The target is an archaeal DUF5615 domain-containing protein.

Target sequence: MKFLLDANLPYSSADIFKNFNHKTEHSRKIGLGKVTDKEIIKYAIKNNQILVTKDLGFGDIRKYPIKEHKGIIILRVPFYYVAKQINEVLFNFLESIKKRKIEIENSLTIIEINKFRIRK

Starting minibinder sequence: NEEEEEEEEEFEEEMKEFLEQFRELLKNGGTLELFFFMLPNSSEGDPVTVRYLDKDGNPVPLPFVVPLKFQELFQERVNEVIEEVEEEQ

Predicted starting complex, target first:
Amino acid sequence: MKFLLDANLPYSSADIFKNFNHKTEHSRKIGLGKVTDKEIIKYAIKNNQILVTKDLGFGDIRKYPIKEHKGIIILRVPFYYVAKQINEVLFNFLESIKKRKIEIENSLTIIEINKFRIRK
Amino acid sequence: NEEEEEEEEEFEEEMKEFLEQFRELLKNGGTLELFFFMLPNSSEGDPVTVRYLDKDGNPVPLPFVVPLKFQELFQERVNEVIEEVEEEQ
């Protein structure tokens, strides 16, 4: 799978996705660190990427209809979580979907500390 | 073996009514929500909780529980329904 990490995610989070053999870009490393929400999702769609973000606004299916994107993942964790804690949650998520063969493409996924939800 | 085949056939029959309701839900602008736990002692046997959401995001009271052993079959059937509805539109 292909992922685009939003600017508010740690740089090190890209390595978590790459360790699971996913092609992964971080928006700040490709010059998209200060673009609008519309610009970041447009880039992800054009490049067949799942957008990964902490911005709950991307969960509005009226604004971002599920059938119009390649996938959105929203990480919903406490604001005081640092890179290590964020990466542990991401690792547990990626391990879970690999073990269970769960499909997250073309869907809206909300990740919390010990659970996740997928809307299709 | 016969026991596994019977279980799969029973699940497919139970799933048939669910998928027909899901097809009608999709045609009317609804969505499906799947819910998963990520517990440290990883349970390959934990069921997937499924619920319908109507076009306004309200839950429809028809939860459907999918055993882990049938999760791949369920995903295949859900994807087929989604593709069929998209082709009809």

Nothing here is measured: all structures and effects on binding are a model's predictions.

## Candidate 1

L32E+L68E, placed in the starting design, seems unfavorable to predicted binding. The binder's Leu32, in the first strand, and Leu68, in the second helix, both trade a hydrophobic side chain for a negative charge. Neither design settles reliably on the target, so no contact explains the loss. The starting design remains the current lead.

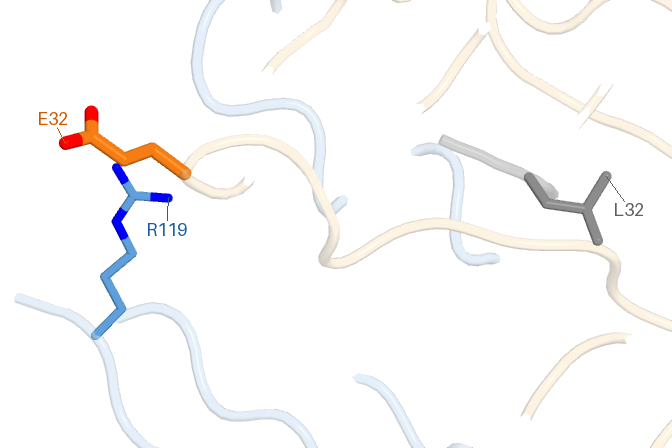
L32E near target Arg119, with the old binder laid onto the new pose, the old side chain gray, the new one orange and target residues blue. These views use one predicted model apiece and draw its polar contacts as dashes; the text counts only contacts that most of the models share.

## Candidate 2

For T31E+L53E, the prediction is weaker binding than the current lead's. Glutamates replace the binder's Thr31 and Leu53, in its first and second strands. Glutamate generally suits a strand less well than threonine does, which may matter, but the binding mode is uncertain both before and after. The pair is dropped.

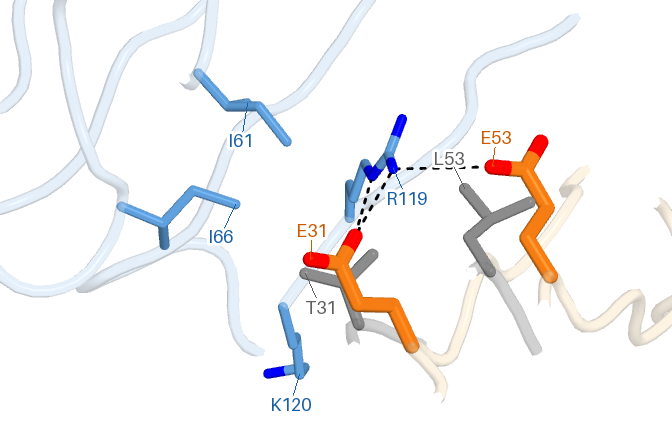
T31E+L53E with target Ile61, Ile66, Arg119 and Lys120.

## Candidate 3

The computed binding verdict on F37L+M38I is no real change. These neighboring residues in a binder loop change shape but stay hydrophobic. The binder still finds no dependable position on the target, and neither substitution is kept.

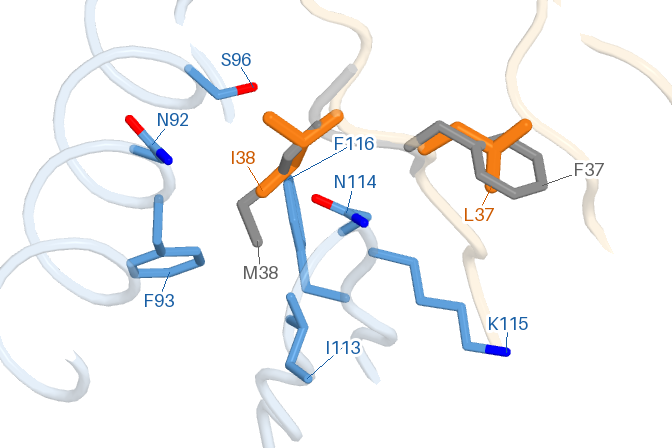
F37L+M38I with target Asn92, Phe93, Ser96 and Ile113 through Phe116.

## Candidate 4

With F35Y+S42G in place, modelled binding is about the same as for the current lead. The binder gains a hydroxyl on the ring of Phe35, in its first strand, and loses the side chain of Ser42, in a loop. No well-defined complex emerges, and the lead stays as it is.

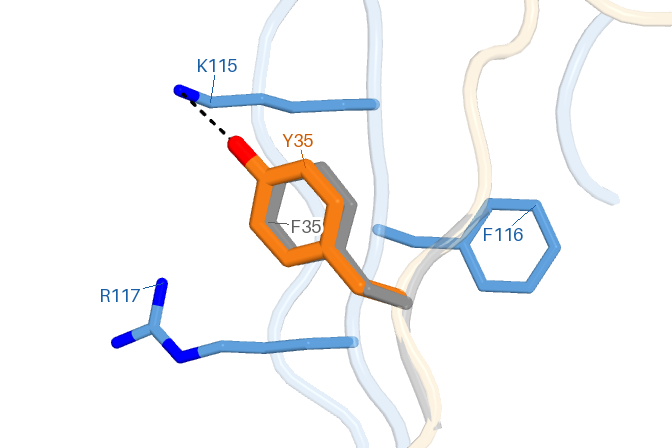
F35Y with target Lys115, Phe116 and Arg117.

## Candidate 5

There is reason to expect that M38Q+Q75R makes binding weaker. The binder's loop residue Met38 becomes polar, and Gln75 in its second helix becomes longer and positively charged. Without a trustworthy model of either complex, the cause remains open. Both substitutions are discarded.

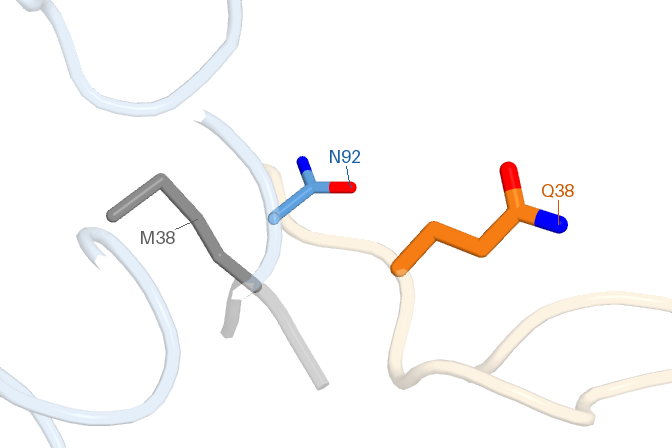
M38Q near target Asn92, with the old binder laid onto the new pose.

## Candidate 6

In the current lead, L32M+D46E+L53E appears to hurt predicted binding. The changes at the binder's Leu32, in the first strand, and Asp46, in a loop, are conservative, whereas L53E again puts a charge in place of a hydrophobic strand residue. That makes L53E a suspect, though it is never tested alone and the docking remains unresolved. The lead is unchanged.

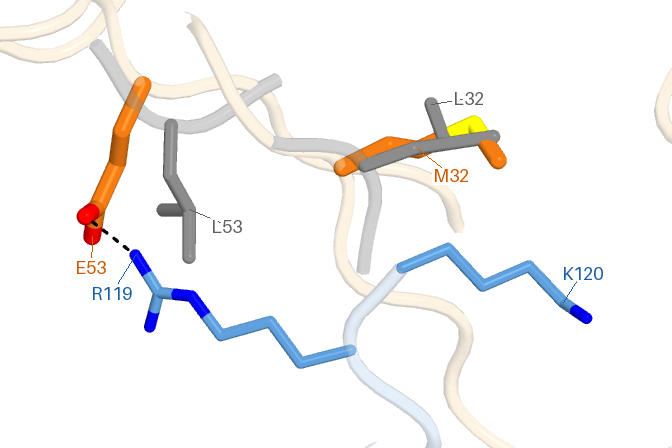
L32M+L53E with target Arg119 and Lys120.

## Candidate 7

For Q71S+E72N, the model calls binding unchanged relative to the current lead. Two adjacent polar side chains on the binder's second helix become shorter, and a negative charge disappears. There is still no reliable interface to interpret, and the pair is not carried forward.

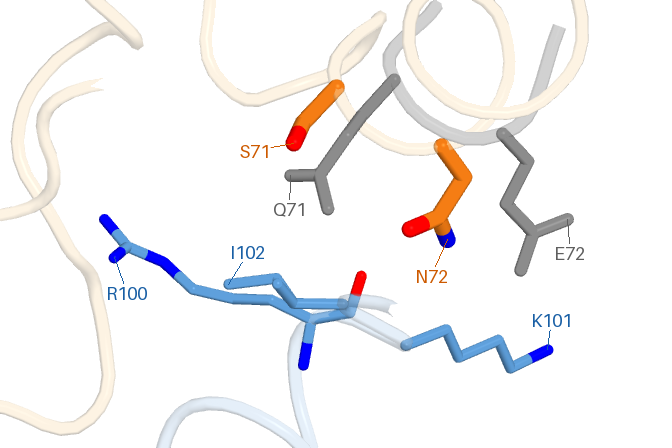
Q71S+E72N with target Arg100, Lys101 and Ile102.

## Candidate 8

The verdict on L32K+F36Y is worse predicted binding. Both substitutions make the binder's first strand more polar, and its placement stays uncertain. Glutamate, methionine and lysine at binder position 32 have now all appeared in losing candidates. Leucine may be preferred there, although each replacement comes with other changes. The lead stands.

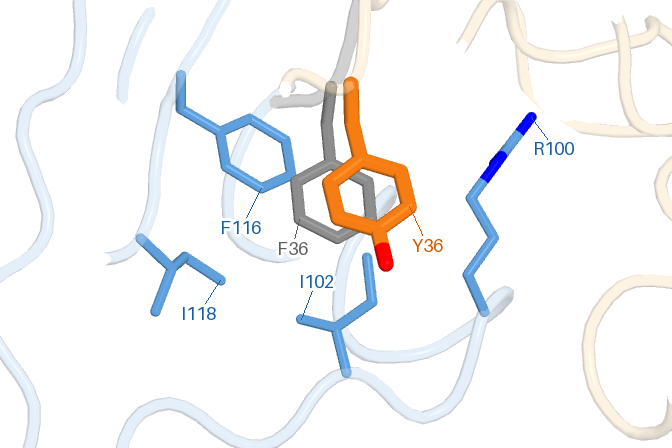
F36Y with target Arg100, Ile102, Phe116 and Ile118.

## Candidate 9

With F37P+N41V in place, predicted binding is stronger than for the current lead. For the first time, the binder takes up a well-defined position. In its loop, Pro37 grazes the target's Arg100, Asn114, Lys115 and Phe116, while Val41 just reaches target Asn114.

Such light contacts hardly explain the gain. Proline restricts the backbone and valine is branched close to it, so the pair may favor a loop shape that lets the neighboring strand dock. Both substitutions enter the new lead.

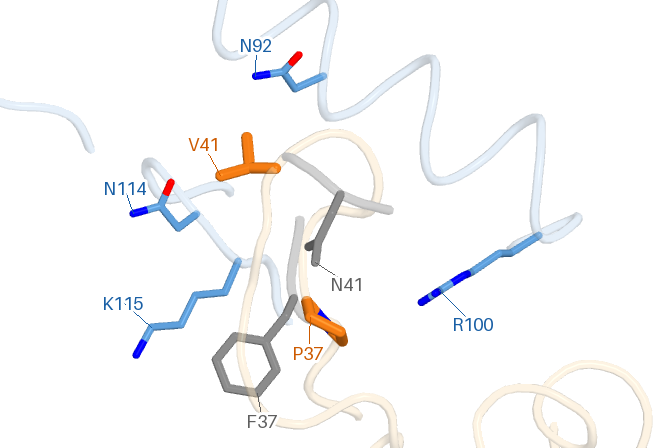
F37P+N41V with target Asn92, Arg100, Asn114 and Lys115.

## Candidate 10

R51E+E86P seems, in the model, to be unfavorable to binding. The binder's Arg51, in the second strand, sits near the like-charged target Arg117, yet Glu51 forms no lasting contact in its place. In the binder's second helix, Pro86 loses the faint contact that Glu86 makes with target Lys67. Proline may also disturb the end of that helix, outweighing any relief of repulsion. Neither is kept.

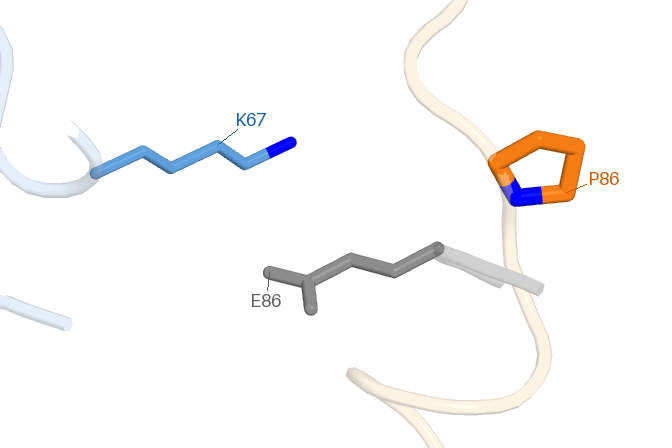
E86P near target Lys67.

## Candidate 11

For L34I+Q71Y, the prediction is improved binding relative to the current lead. In the binder's first strand, Ile34 keeps the backbone hydrogen bond with target Ile118 but loses leucine's packing against target Lys120. In the second helix, Gln71 lies against target Arg100 and hydrogen-bonds to its backbone, whereas Tyr71 rests on target Ile102, a plausible hydrophobic partner for a ring.

Nearby, binder Gln75 gains a hydrogen bond to the backbone of target Lys101 and contact with Glu103. Binder Met38 takes over a backbone hydrogen bond to target Ser96 from Leu39, which also loses its packing against target Ser96 and Lys99. The gain may reflect this wider adjustment, and both substitutions are carried forward.

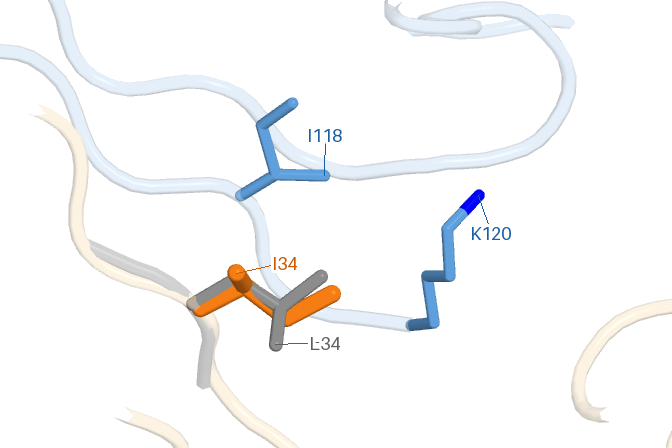
L34I with target Ile118 and Lys120.

## Candidate 12

The computed verdict on E33R+V78L is far worse binding. Glu33, in the binder's first strand, lies against target Arg117 and forms a salt bridge with it, while Val78, in the second helix, only brushes target Lys120. After the change, the binder no longer docks reliably. Setting arginine against arginine is the likely cause, although the larger Leu78 may contribute. The pair is rejected.

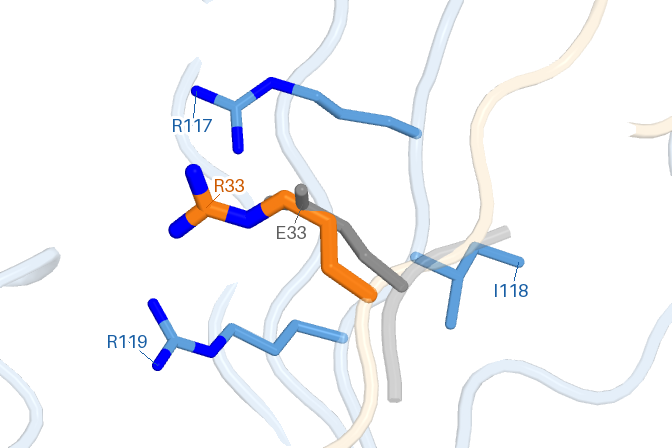
E33R with target Arg117, Ile118 and Arg119, with the variant laid onto the earlier design's pose.

## Candidate 13

With M15E+M38F in place, binding is predicted to be stronger than for the current lead. Binder position 15, in the first helix, has no steady target contact as either residue. In the loop, Met38 nestles against the target's Asn92, Phe93, Asn114, Lys115 and Phe116, and its backbone hydrogen-bonds to Ser96 and Asn114. Phe38 merely skims target Asn114 through Phe116.

The neighboring binder residue, Leu39, now takes up the packing against target Asn92 and Phe93. Binder Ile34 also gains contact with target Lys120, while Pro37 loses a backbone hydrogen bond to target Arg100. One reading is that the loop shifts to seat leucine in this patch, so a substitution may help through its neighbor. Both changes join the lead.

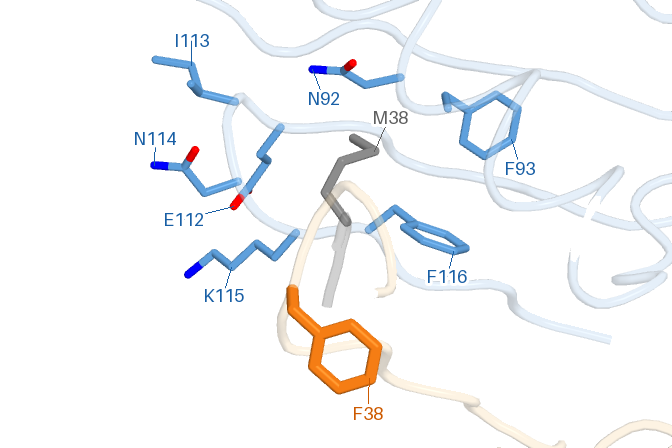
M38F with target Asn92, Phe93 and Glu112 through Phe116.

## Candidate 14

There is reason to expect that E20A+T31S+F35E weakens binding. Binder position 20, in the first helix, makes no lasting target contact before or after. In the first strand, Thr31 hydrogen-bonds to target Arg119, but Ser31 only grazes Arg119 and Lys120. Binder Phe35 lies along target Lys115, whereas Glu35 forms a salt bridge with that lysine and leans on target Arg117. The new charge pair apparently fails to repay the lost ring and hydrogen bond, and the lead is retained.

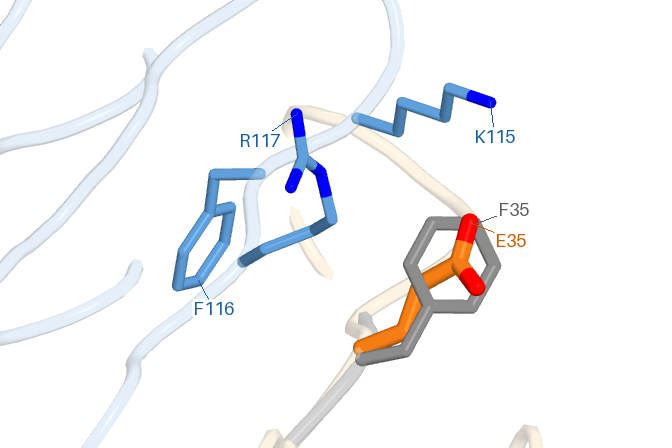
F35E with target Lys115, Phe116 and Arg117.

## Candidate 15

Placed in the current lead, L39E+G57D seems highly unfavorable to predicted binding. The binder's loop residue Leu39 fits against the target's Asn92, Phe93, Asn114, Lys115 and Phe116 and shares a backbone hydrogen bond with Asn114. Glu39 holds none of these contacts, probably because a charge is poorly suited to a patch lined by two aromatic rings.

The rest of the binder loop rearranges: Pro40 leaves target Asn92 and Val41 leaves target Ser96, while Phe38 meets target Phe93 and Ile113 and Pro37 regains its bond to target Arg100. In another loop, Asp57 turns glycine's slight contact with target Arg119 into a salt bridge. These gains do not rescue the candidate, which is dropped.

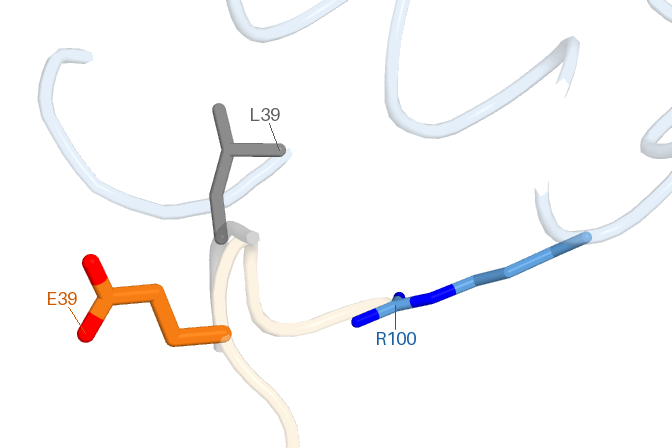
L39E near target Arg100, with the old binder laid onto the new pose.

## Candidate 16

For T31S+F35E, the model calls binding weakened relative to the current lead, so E20A is not needed for this pair to lose. This time binder Ser31 keeps the hydrogen bond to target Arg119, and Glu35 again replaces packing against target Lys115 with a salt bridge. An exposed charge pair may be worth less than a ring covering the lysine's hydrocarbon stem, though serine could share the blame. Neither is adopted.

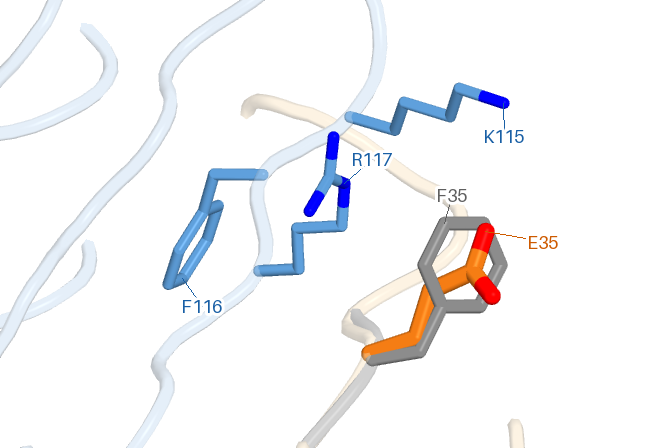
F35E beside target Lys115, Phe116 and Arg117.

## Candidate 17

The predicted binding verdict on T31S+P40A is a loss. Binder Ser31 preserves the hydrogen bond to target Arg119, and Ala40 sits against target Asn92 as the loop proline does. Binder Val41 lets go of target Ser96, while Leu39 gains a backbone hydrogen bond to it and reaches target Val89. Binder Ser42 adds a hydrogen bond to target Arg100.

These exchanges do not clearly explain the result. Threonine's preference for strands or proline's rigidity may help hold the binder in shape, and the lead keeps both.

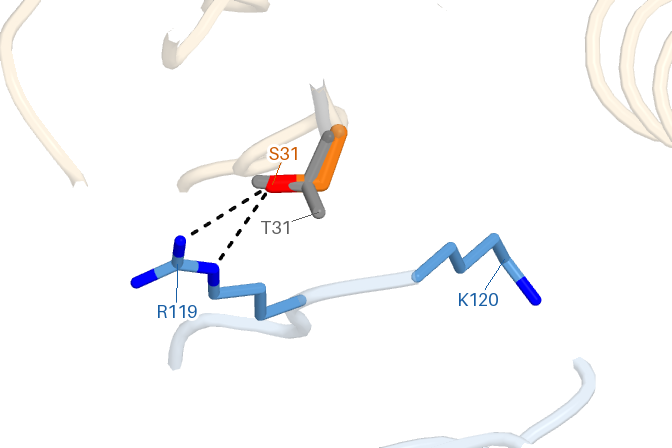
T31S with target Arg119 and Lys120.

## Candidate 18

With L39A+E72D in place, modelled binding is far weaker than for the current lead. Binder Ala39 retains the backbone hydrogen bond with target Asn114 and contact with Phe116, but loses leucine's packing against Asn92, Phe93, Asn114 and Lys115. On the second helix, binder Glu72 lies against target Lys101 and forms a salt bridge, whereas Asp72 scarcely reaches it. Both replacements preserve the chemistry while shortening the side chain, which suggests that reach matters at one or both sites. The pair is discarded.

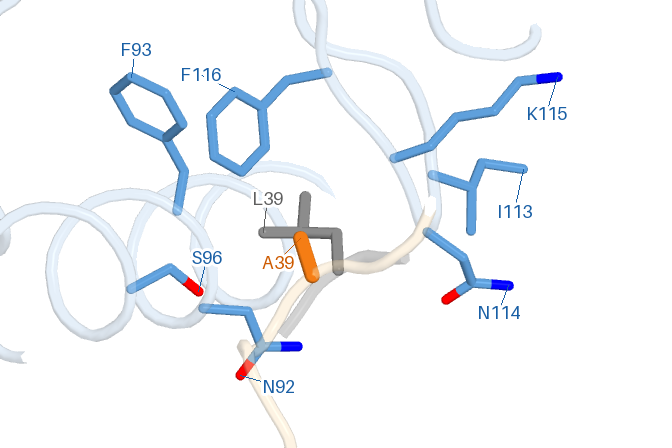
L39A with target Asn92, Phe93, Ser96 and Ile113 through Phe116.

## Candidate 19

There is reason to expect that E9K+N28K+E86K makes binding stronger. Binder positions 9 and 28 lie in the first helix and 86 in the second, and none has a steady target contact before or after. Elsewhere, binder Glu33 gains packing against target Arg119 as Leu53 loses it. The contacts leave the gain unexplained, though the lysines may ease repulsion within this very acidic binder. All three are carried forward.

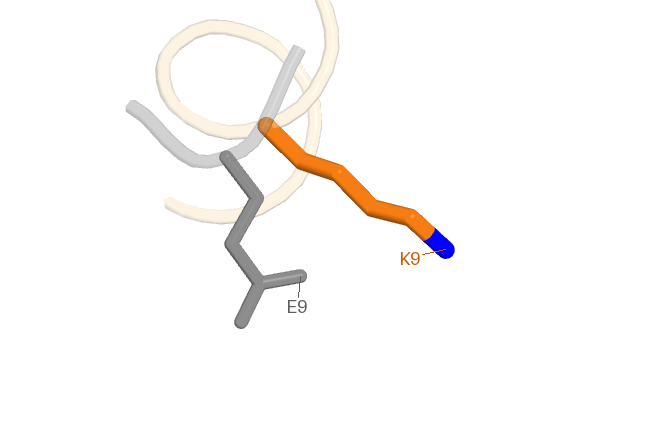
E9K, with no target residue close enough to be drawn.

## What the predictions favor

Candidate 19 is the best design overall, with a confidently modelled interface and far better predicted binding than the start. It carries E9K+M15E+N28K+L34I+F37P+M38F+N41V+Q71Y+E86K.

Final sequence: NEEEEEEEKEFEEEEKEFLEQFRELLKKGGTLEIFFPFLPVSSEGDPVTVRYLDKDGNPVPLPFVVPLKFYELFQERVNEVIEEVKEEQ

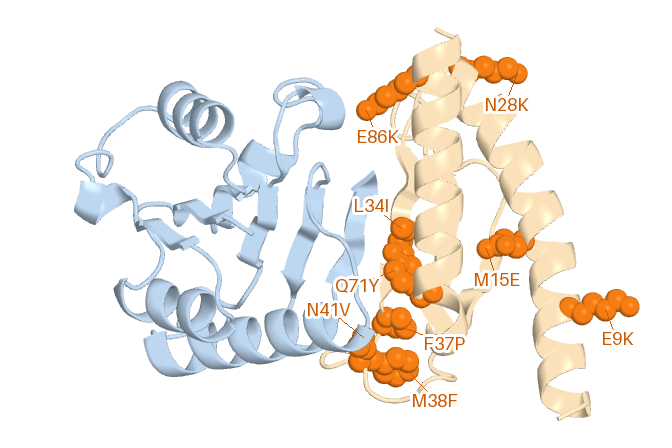
The final complex, with the target pale blue, the binder pale orange and side chains that differ from the start as orange spheres.

Because the substitutions come in groups, preferences at single positions are inferences. The predictions favor a binder strand that pairs with the target's, with backbone hydrogen bonds from Leu32, Ile34 and Phe36 to target Lys120, Ile118 and Phe116, respectively. Along that strand, they favor threonine at 31 to hydrogen-bond with target Arg119, glutamate at 33 to pair with Arg117, and aromatic rings at 35 and 36. The first ring covers target Lys115 and Arg117, and the second meets Ile102, Phe116 and Ile118.

In the binder loop, they favor a sizable hydrophobic side chain at 39, here leucine, against target Phe93 and Phe116. Prolines at 37 and 40 may shape the loop, and Val41 engages target Ser96. On the binder's second helix, the favored arrangement puts Leu68 against target Arg100, an aromatic ring at 71 against target Ile102 and a long acidic side chain at 72 beside target Lys101. The binder's polar Gln75 and Asn79 hydrogen-bond to target Glu103.

The predictions most strongly disfavor candidates that put a positive charge at binder position 33, or a charged or small residue at 39. They also argue against adding acidic residues simply because the target site is basic: new salt bridges do not appear to make up for lost hydrophobic packing.